Target, alkyl hydroperoxide reductase AhpD from Azorhizobium caulinodans: MSIEALKTQLPAFAKDVKLNLSALPREDSLTEQQLYGLLVACGYTTRNGTVAQALEAEAAPHLSPAALDAAKAAASIMAMNNVYYRFTHLASNKAYETLPAKLRMSVIGNPGVDKVDFELWSLAVSAMNGCGRCIDAHEAVLREAGLSEAQIQTAVRVGAIIASAAVALEAAGAGFPEAAE

Starting design, an 82-residue minibinder: GMDRVAETISDYFGNRGSPFPDDDSNDDDFTITYVFIGGGVVIVKVTPTEFSVTYRDLNKEEKELVEKLYKRLKEVVKEILQ

Backbone model:
């Protein structure tokens, strides 16, 4: 229902985006909580309120309140970690790797839902934000937990589709009203 | 006490994550939980009669670091407890 609302806002240039959005609820390689938590976490990671609200509305009937909160926590805590750990990875001075981070991230250790699901959402968010060190850390935990490369790739593909929807929606709204006489 | 153990943890783990003491901790009876950026958890508990290091969801490198940390913490805690 709410994915359909997004699709109606996307014009003809976004036909591929609309088709990719339609495929999201049909994804069958992930659990229900994994899939719908990805919609929420990746939606908020776009920073587009229309996309985030539509995807949360789509996901909410499939998620407990705890899972909904955990997906939002994944988006928000990774926004912090993706900045910080991308900095330490990209900096030529490796002294920053030995200094304490001094960042609170306790939700990662106890997210209130299955840790594997939280890690999967955090991986997709980290891929969207481009933090290689965070990607590698989350991917390693997911592989150790028994998720296949195909399942991990699917989470990233969901994030990629959601990112394209946000860009398409913004591009669709880029025009200006014609001035009155 | 607690500060010395927290310092030892940071020496071994660097910026790989972040520690925090549990709310009820004091210098003689404390629990420090360390969360790695990948979600792994290490719990260090020290009381006048108990010392333990437990962990979950760690990768191979992290497990190796914890084993080295455990050996060092045994020495540090022994000094703290006399």
């Amino acid at each position: 229902m709410s994915i359909e609302a997004l699709k109606t806002q996307l014009p003809a240039f976004a036909k591929d985006v609309k088709l990719n959005l339609s495929a999201l609820p049909r994804e069958d390689s992930l659990t229900e909580q994994q899939l719908y938590g990805l919609l929420v976490a990746c939606g908020y990671t776009t920073r587009n309120g229309t996309v985030a609200q539509a995807l949360e509305a789509e996901a909410a009937p499939h998620l407990s309140p705890a899972a909904l909160d955990a997906a939002k926590a994944a988006a928000s805590i990774m926004a912090m970690n993706n900045v910080y750990y991308r900095f330490t990875h990209l900096a030529s001075n490796k002294a920053y790797e030995t200094l304490p981070a001094k960042l609170r991230m306790s939700v990662i250790g106890n997210p209130g839902v299955d840790k594997v699901d939280f890690e999967l959402w955090s991986l997709a968010v980290s891929a969207m934000n481009g933090c290689g060190r965070c990607i590698d850390a989350h991917e390693a935990v997911l592989r150790e937990a028994g998720l296949s490369e195909a399942q991990i790739q699917t989470a990233v593909r969901v994030g990629a589709i959601i990112a394209s929807a946000a860009v398409a929606l913004e591009a669709a709204g880029a025009g200006f009203p014609e001035a009155a006489e | 006490g607690m500060d010395r153990v927290a310092e030892t943890i940071s020496d071994y783990f660097g910026n790989r994550g972040s520690p925090f003491p549990d709310d009820d901790s004091n210098d003689d009876d404390f629990t420090i939980t360390y969360v790695f950026i990948g979600g792994g958890v290490v719990i260090v508990k020290v009381t006048p009669t108990e010392f333990s290091v437990t962990y979950r969801d760690l990768n191979k490198e992290e497990k190796e670091l914890v084993e080295k940390l455990y050996k060092r913490l045994k020495e540090v805690v022994k000094e703290i407890l006399q």

The site on AhpD includes a loop, P100 to M105, that offers backbone hydrogen-bond partners and a mix of nonpolar and basic side chains. Helices add Y85, E97, T98, I108, G109, K115 and a stretch from R133 to E144. All structures and binding effects here are computed, not measured.

## Round 1: G14K, N15L

The G14K/N15L variant's predicted grip on the target is far looser than the starting design's. Binder G14 only grazes the target, but its loop neighbour N15 packs against target Y85 and E97 and hydrogen-bonds to R133 and the Y96 backbone. Leucine cannot make side-chain hydrogen bonds, a plausible cost, though the variant has no reliable pose to inspect. The start remains the working design.

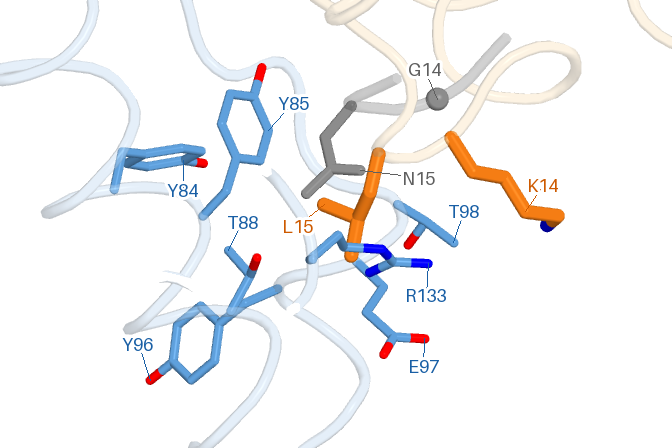
Binder N15L and G14K near target Y85, E97 and R133, with old side chains gray, new ones orange and target residues blue. In every panel, a dashed line is a polar contact in that particular model; the description keeps to bonds found in a majority of the models.

## Round 2: G14K, V35I, R56K

With G14K, V35I and R56K, the complex is predicted to form more readily. Binder K14 now rests against target E97, where opposite charges may help. On strand 2, I35 meets target M105 and S106, whereas V35 met I108 and G109. On strand 4, K56 gives up arginine's hydrogen bond to the target G109 backbone, but also its close approach to the like-charged target K115. All three substitutions enter the working design.

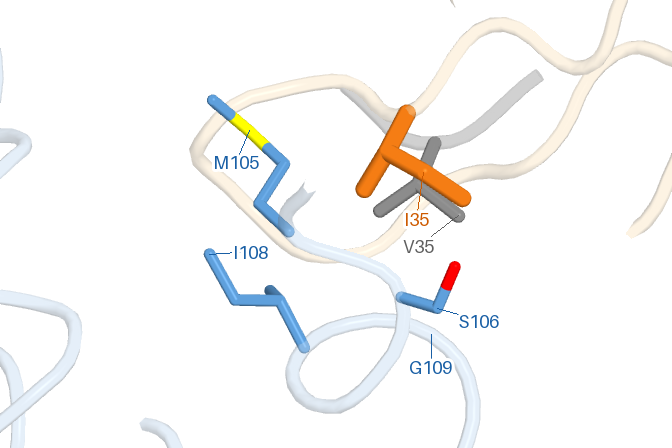
Binder V35I with target M105, S106, I108 and G109.

## Round 3: K14G

The K14G variant's affinity is estimated to be lower than the working design's. Back as glycine, this loop position only brushes target E97 and T98. The reversion isolates K14 and suggests that its packing against E97 contributes to the previous gain. K14 stays.

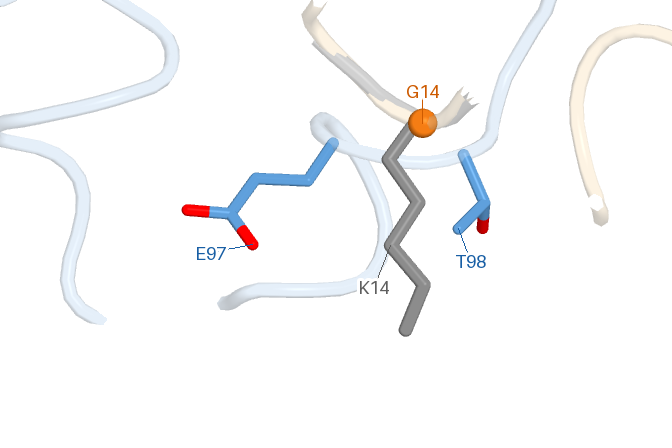
Binder K14G beside target E97 and T98.

## Round 4: G38Y

The computed effect of G38Y on binding is a large reduction. Binder G38 sits in a loop, just within reach of target I108, E119, A137, H138 and V141. A tyrosine ring probably cannot fit there, or the loop may need glycine's backbone freedom. No dependable pose emerges, and G38 is kept.

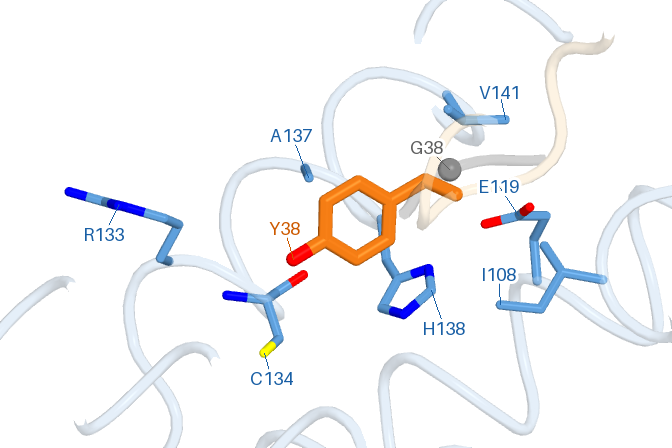
Binder G38Y among target I108, E119, A137, H138 and V141.

## Round 5: D11S, K14R, S18L

Together, D11S, K14R and S18L are predicted to be highly detrimental to binding. In the working design, D11 skims target T98, K14 lies against E97, and S18 on strand 1 hydrogen-bonds to the backbone of target K102 and L103. Leucine lacks the hydroxyl for those bonds, which may explain the drop, but the variant cannot be placed with confidence and no substitution is isolated. None is kept.

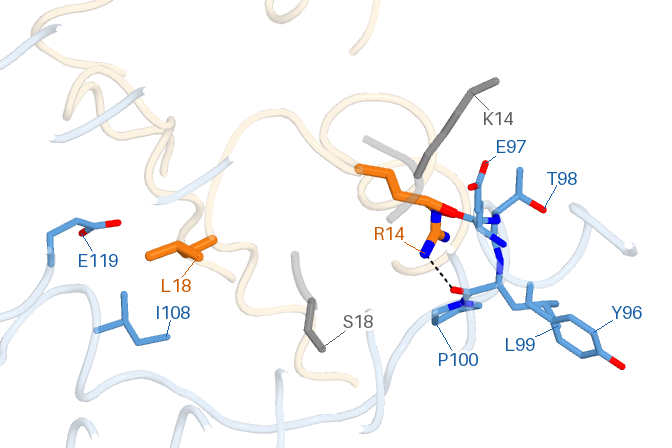
Binder K14R and S18L with target E97, T98, P100 and I108.

## Round 6: E7R

E7R is expected to leave the strength of the complex about unchanged. On helix 1, glutamate and arginine both lean on target P100, and arginine adds a hydrogen bond to the target T98 backbone. That bond brings no evident gain, and the sign of the charge seems to matter little here. E7 stays.

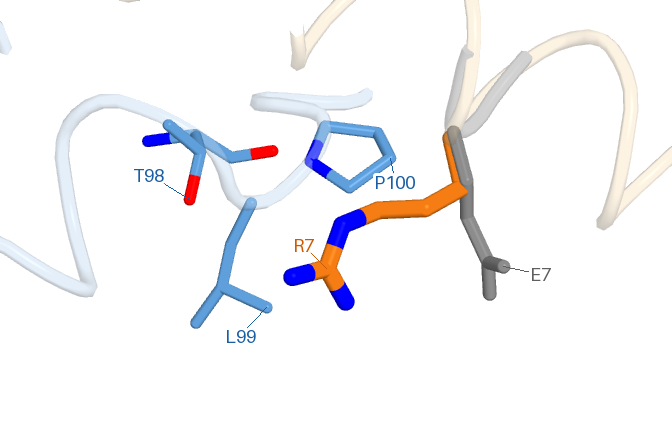
Binder E7R beside target T98, L99 and P100.

## Round 7: S10A, N15G, F20Y

The S10A/N15G/F20Y variant's modelled grip is far looser than before. Beforehand, binder S10 touches target P100, N15 hydrogen-bonds to E97 and R133, and F20 lies along K102 and R104. The substitutions remove a hydroxyl and an amide and make the ring more polar. Without a trustworthy pose, their shares of the loss are unclear. The working design stands.

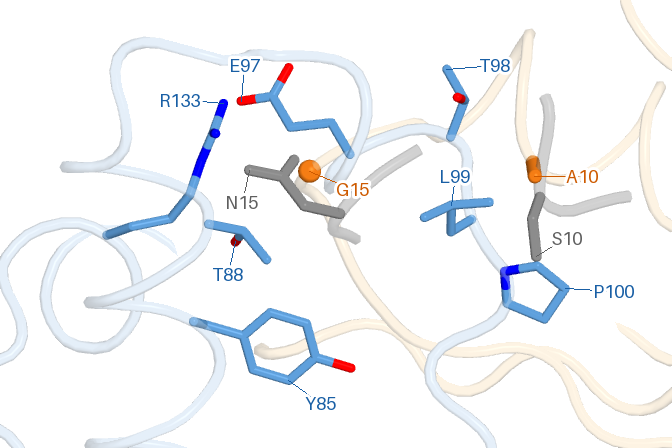
Binder N15G and S10A with target Y85, E97, P100 and R133.

## Round 8: G39K, V41H

With G39K and V41H on strand 3, the complex is predicted to form much less readily. The backbone of binder G39 hydrogen-bonds to target K115, while V41 has only glancing contact with G109. A lysine at 39 could crowd and repel K115, although no credible pose confirms this and histidine may contribute. Both are dropped.

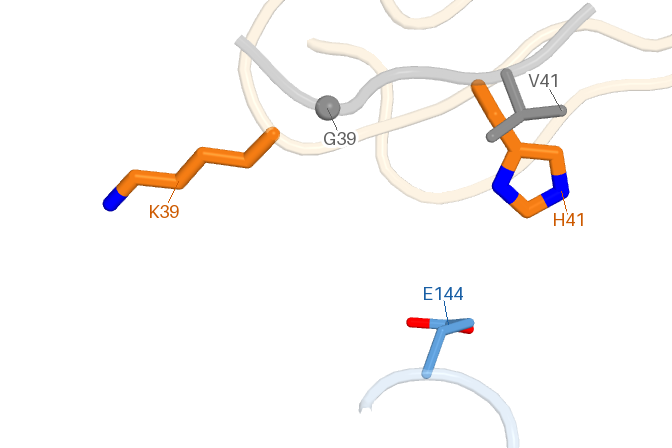
Binder G39K and V41H with target E144, the old binder overlaid on the new pose.

## Round 9: S10H, N15V, S18Y

Affinity with S10H, N15V and S18Y is estimated to be far below the working design's. Histidine adds bulk beside target P100, valine removes the amide that bonds to target E97 and R133, and tyrosine is probably too long to reproduce serine's bonds to the target loop. Any of these could matter, and the pose is unresolved. The set is discarded.

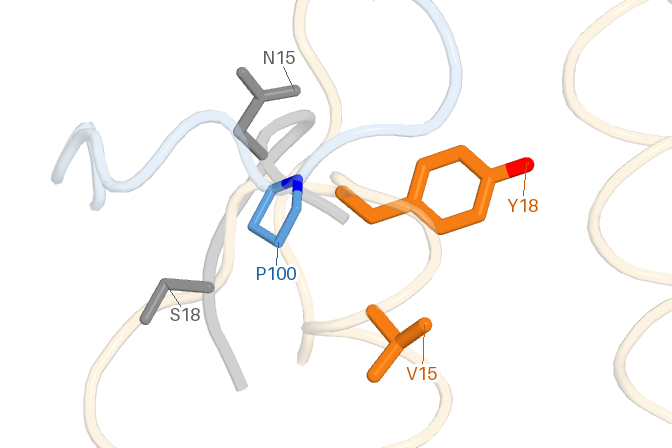
Binder N15V and S18Y with target P100, the old binder overlaid on the new pose.

## Round 10: D11E, N15G

The computed effect of D11E with N15G is a reduction in binding. Binder E11 has no lasting target contact. G15 keeps a backbone hydrogen bond to target E97 but loses asparagine's packing and side-chain bonds. The binder shifts: its S10 moves from target P100 to T98, and its S18 replaces G17 as a hydrogen-bond partner of target Y85. N15 may therefore help seat the loop, though it does not change alone. Neither substitution is kept.

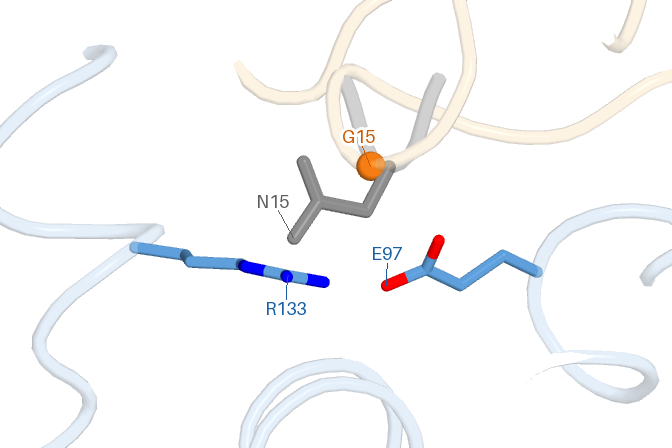
Binder N15G with target E97 and R133, the old binder overlaid on the new pose.

## Round 11: F20Y, G39F

F20Y with G39F is predicted to be very harmful to binding. Tyrosine adds a hydroxyl to the ring lying against target K102 and R104, and phenylalanine adds bulk where the binder backbone meets target K115. Both positions have figured in earlier large losses, and with no convincing pose neither can be singled out. F20 and G39 remain.

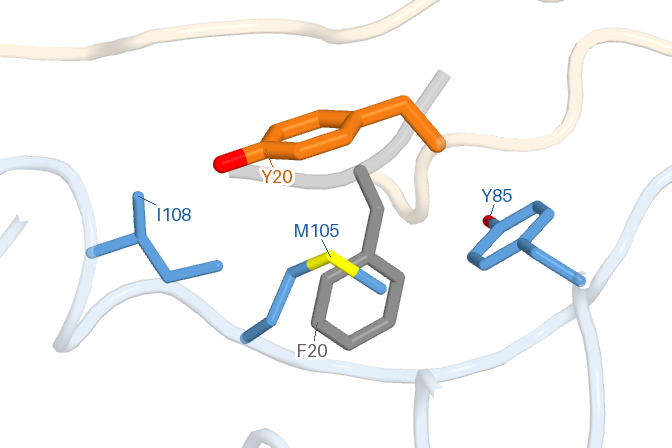
Binder F20Y with target Y85, M105 and I108, the old binder overlaid on the new pose.

## Round 12: E7V, P19S

E7V and P19S are expected to weaken the complex slightly. Binder E7 and P19 both rest on target P100. Afterwards V7 has no steady partner, and S19 merely grazes target K102 and L103. New hydrogen bonds from binder S10 to the target backbone at T98 and L99 may partly offset the lost packing. The pair is not carried forward.

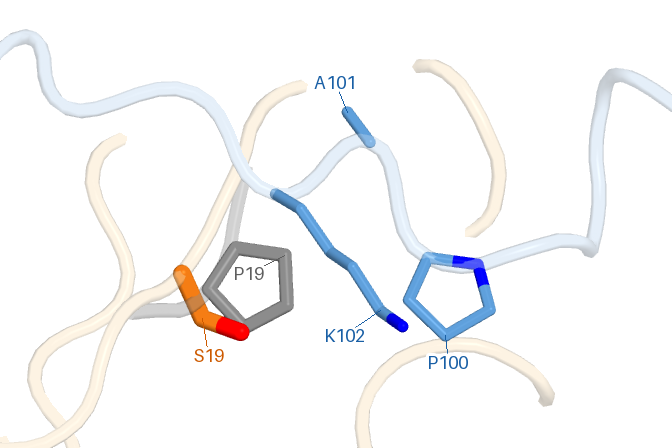
Binder P19S beside target P100, A101 and K102.

## Round 13: E7F, F20W, I37M

The E7F/F20W/I37M variant's predicted grip is far looser than before. Binder I37 nestles from its loop against target Y85, R133, C134 and A137, where flexible methionine may fit less well. Tryptophan may be too large for F20's place, and F7 puts a ring near target P100. No reliable pose separates these effects, and all three are dropped.

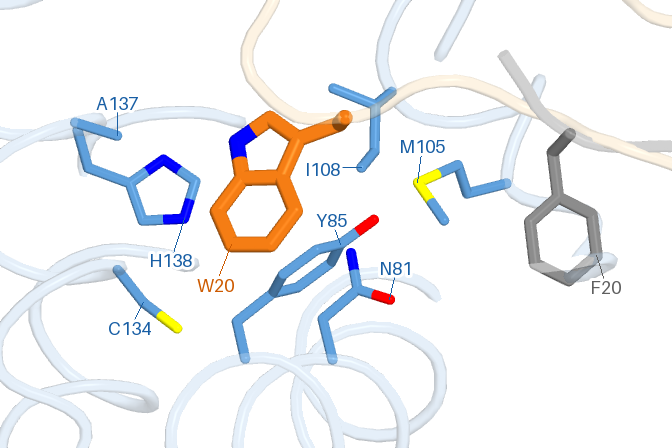
Binder F20W with target Y85, M105, I108 and H138, the old binder overlaid on the new pose.

## Round 14: I35T, N59I

With I35T and N59I, the complex is predicted to form more readily. The smaller T35 keeps contact with target M105 but leaves S106. In a binder loop, N59 hardly reaches target E144, whereas I59 packs against both V141 and E144. Added nonpolar contact is a plausible source of the gain, though the substitutions are not tested apart. Both join the working design.

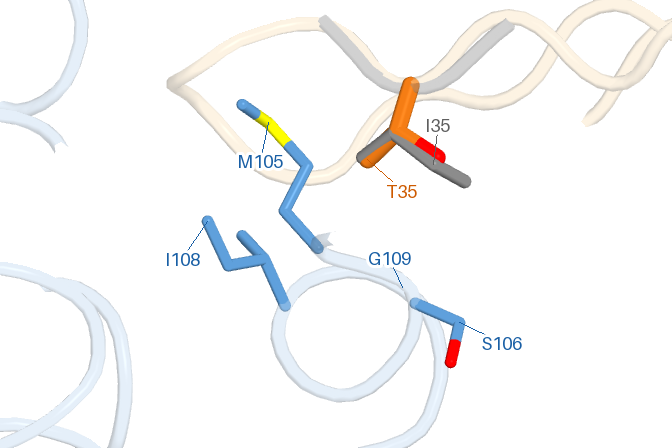
Binder I35T with target M105, S106, I108 and G109.

## Round 15: P19Y

The P19Y variant's affinity is estimated to be slightly higher than the working design's. On strand 1, tyrosine meets target P100 as proline did, and its aromatic face may cover that ring better. Binder E7 and S10 lose their P100 contacts and N15 loses a hydrogen bond to target R133, perhaps limiting the gain. Y19 is kept.

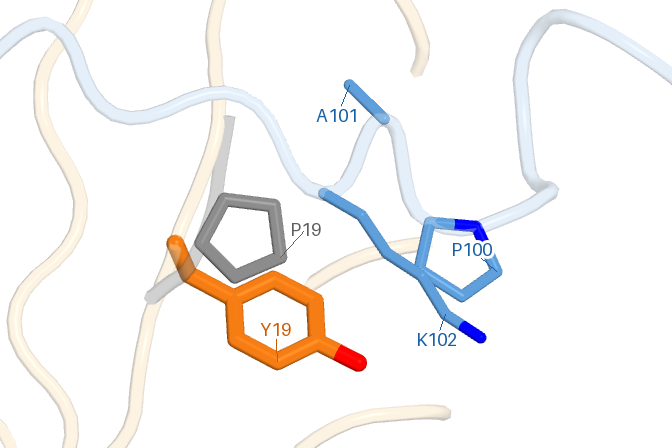
Binder P19Y beside target P100, A101 and K102.

## The final design

The best design overall carries G14K, P19Y, V35T, R56K and N59I: GMDRVAETISDYFKNRGSYFPDDDSNDDDFTITYTFIGGGVVIVKVTPTEFSVTYKDLIKEEKELVEKLYKRLKEVVKEILQ

It is predicted to bind far better than the start, with moderate confidence in the modelled interface.

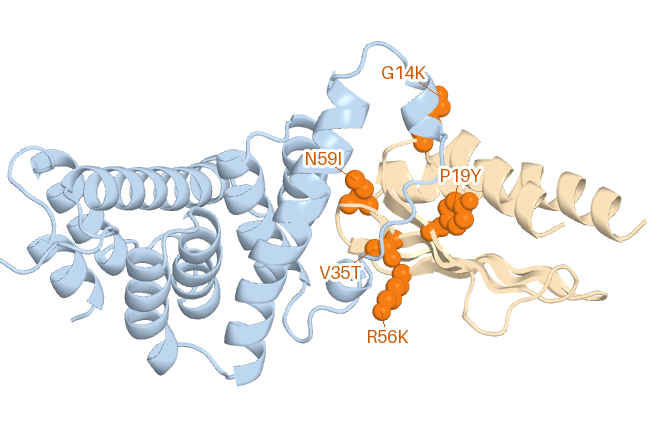
The final complex, with the target pale blue, the binder pale orange and side chains that differ from the start as orange spheres.

## What the target wants

The predictions favor a binder strand that follows the target's P100 to M105 loop, with serine at 18 bonding to the backbone, tyrosine at 19 slightly preferred against P100, and phenylalanine at 20 along K102 to R104. Nearby, they favor lysine at 14 and asparagine at 15 against target E97. Isoleucines at 37 and 59 cover the target helix around A137 and V141, threonine at 35 suffices for M105, and binder D57 and the G39 backbone engage target K115.

The clearest things to avoid are a bulky ring in place of G38 and removal of the K14 side chain. Variants that replace N15, S18, F20, I37 or G39 also fare worse in prediction, but always alongside other substitutions, so those preferences, like the ones at 35 and 59, are less certain.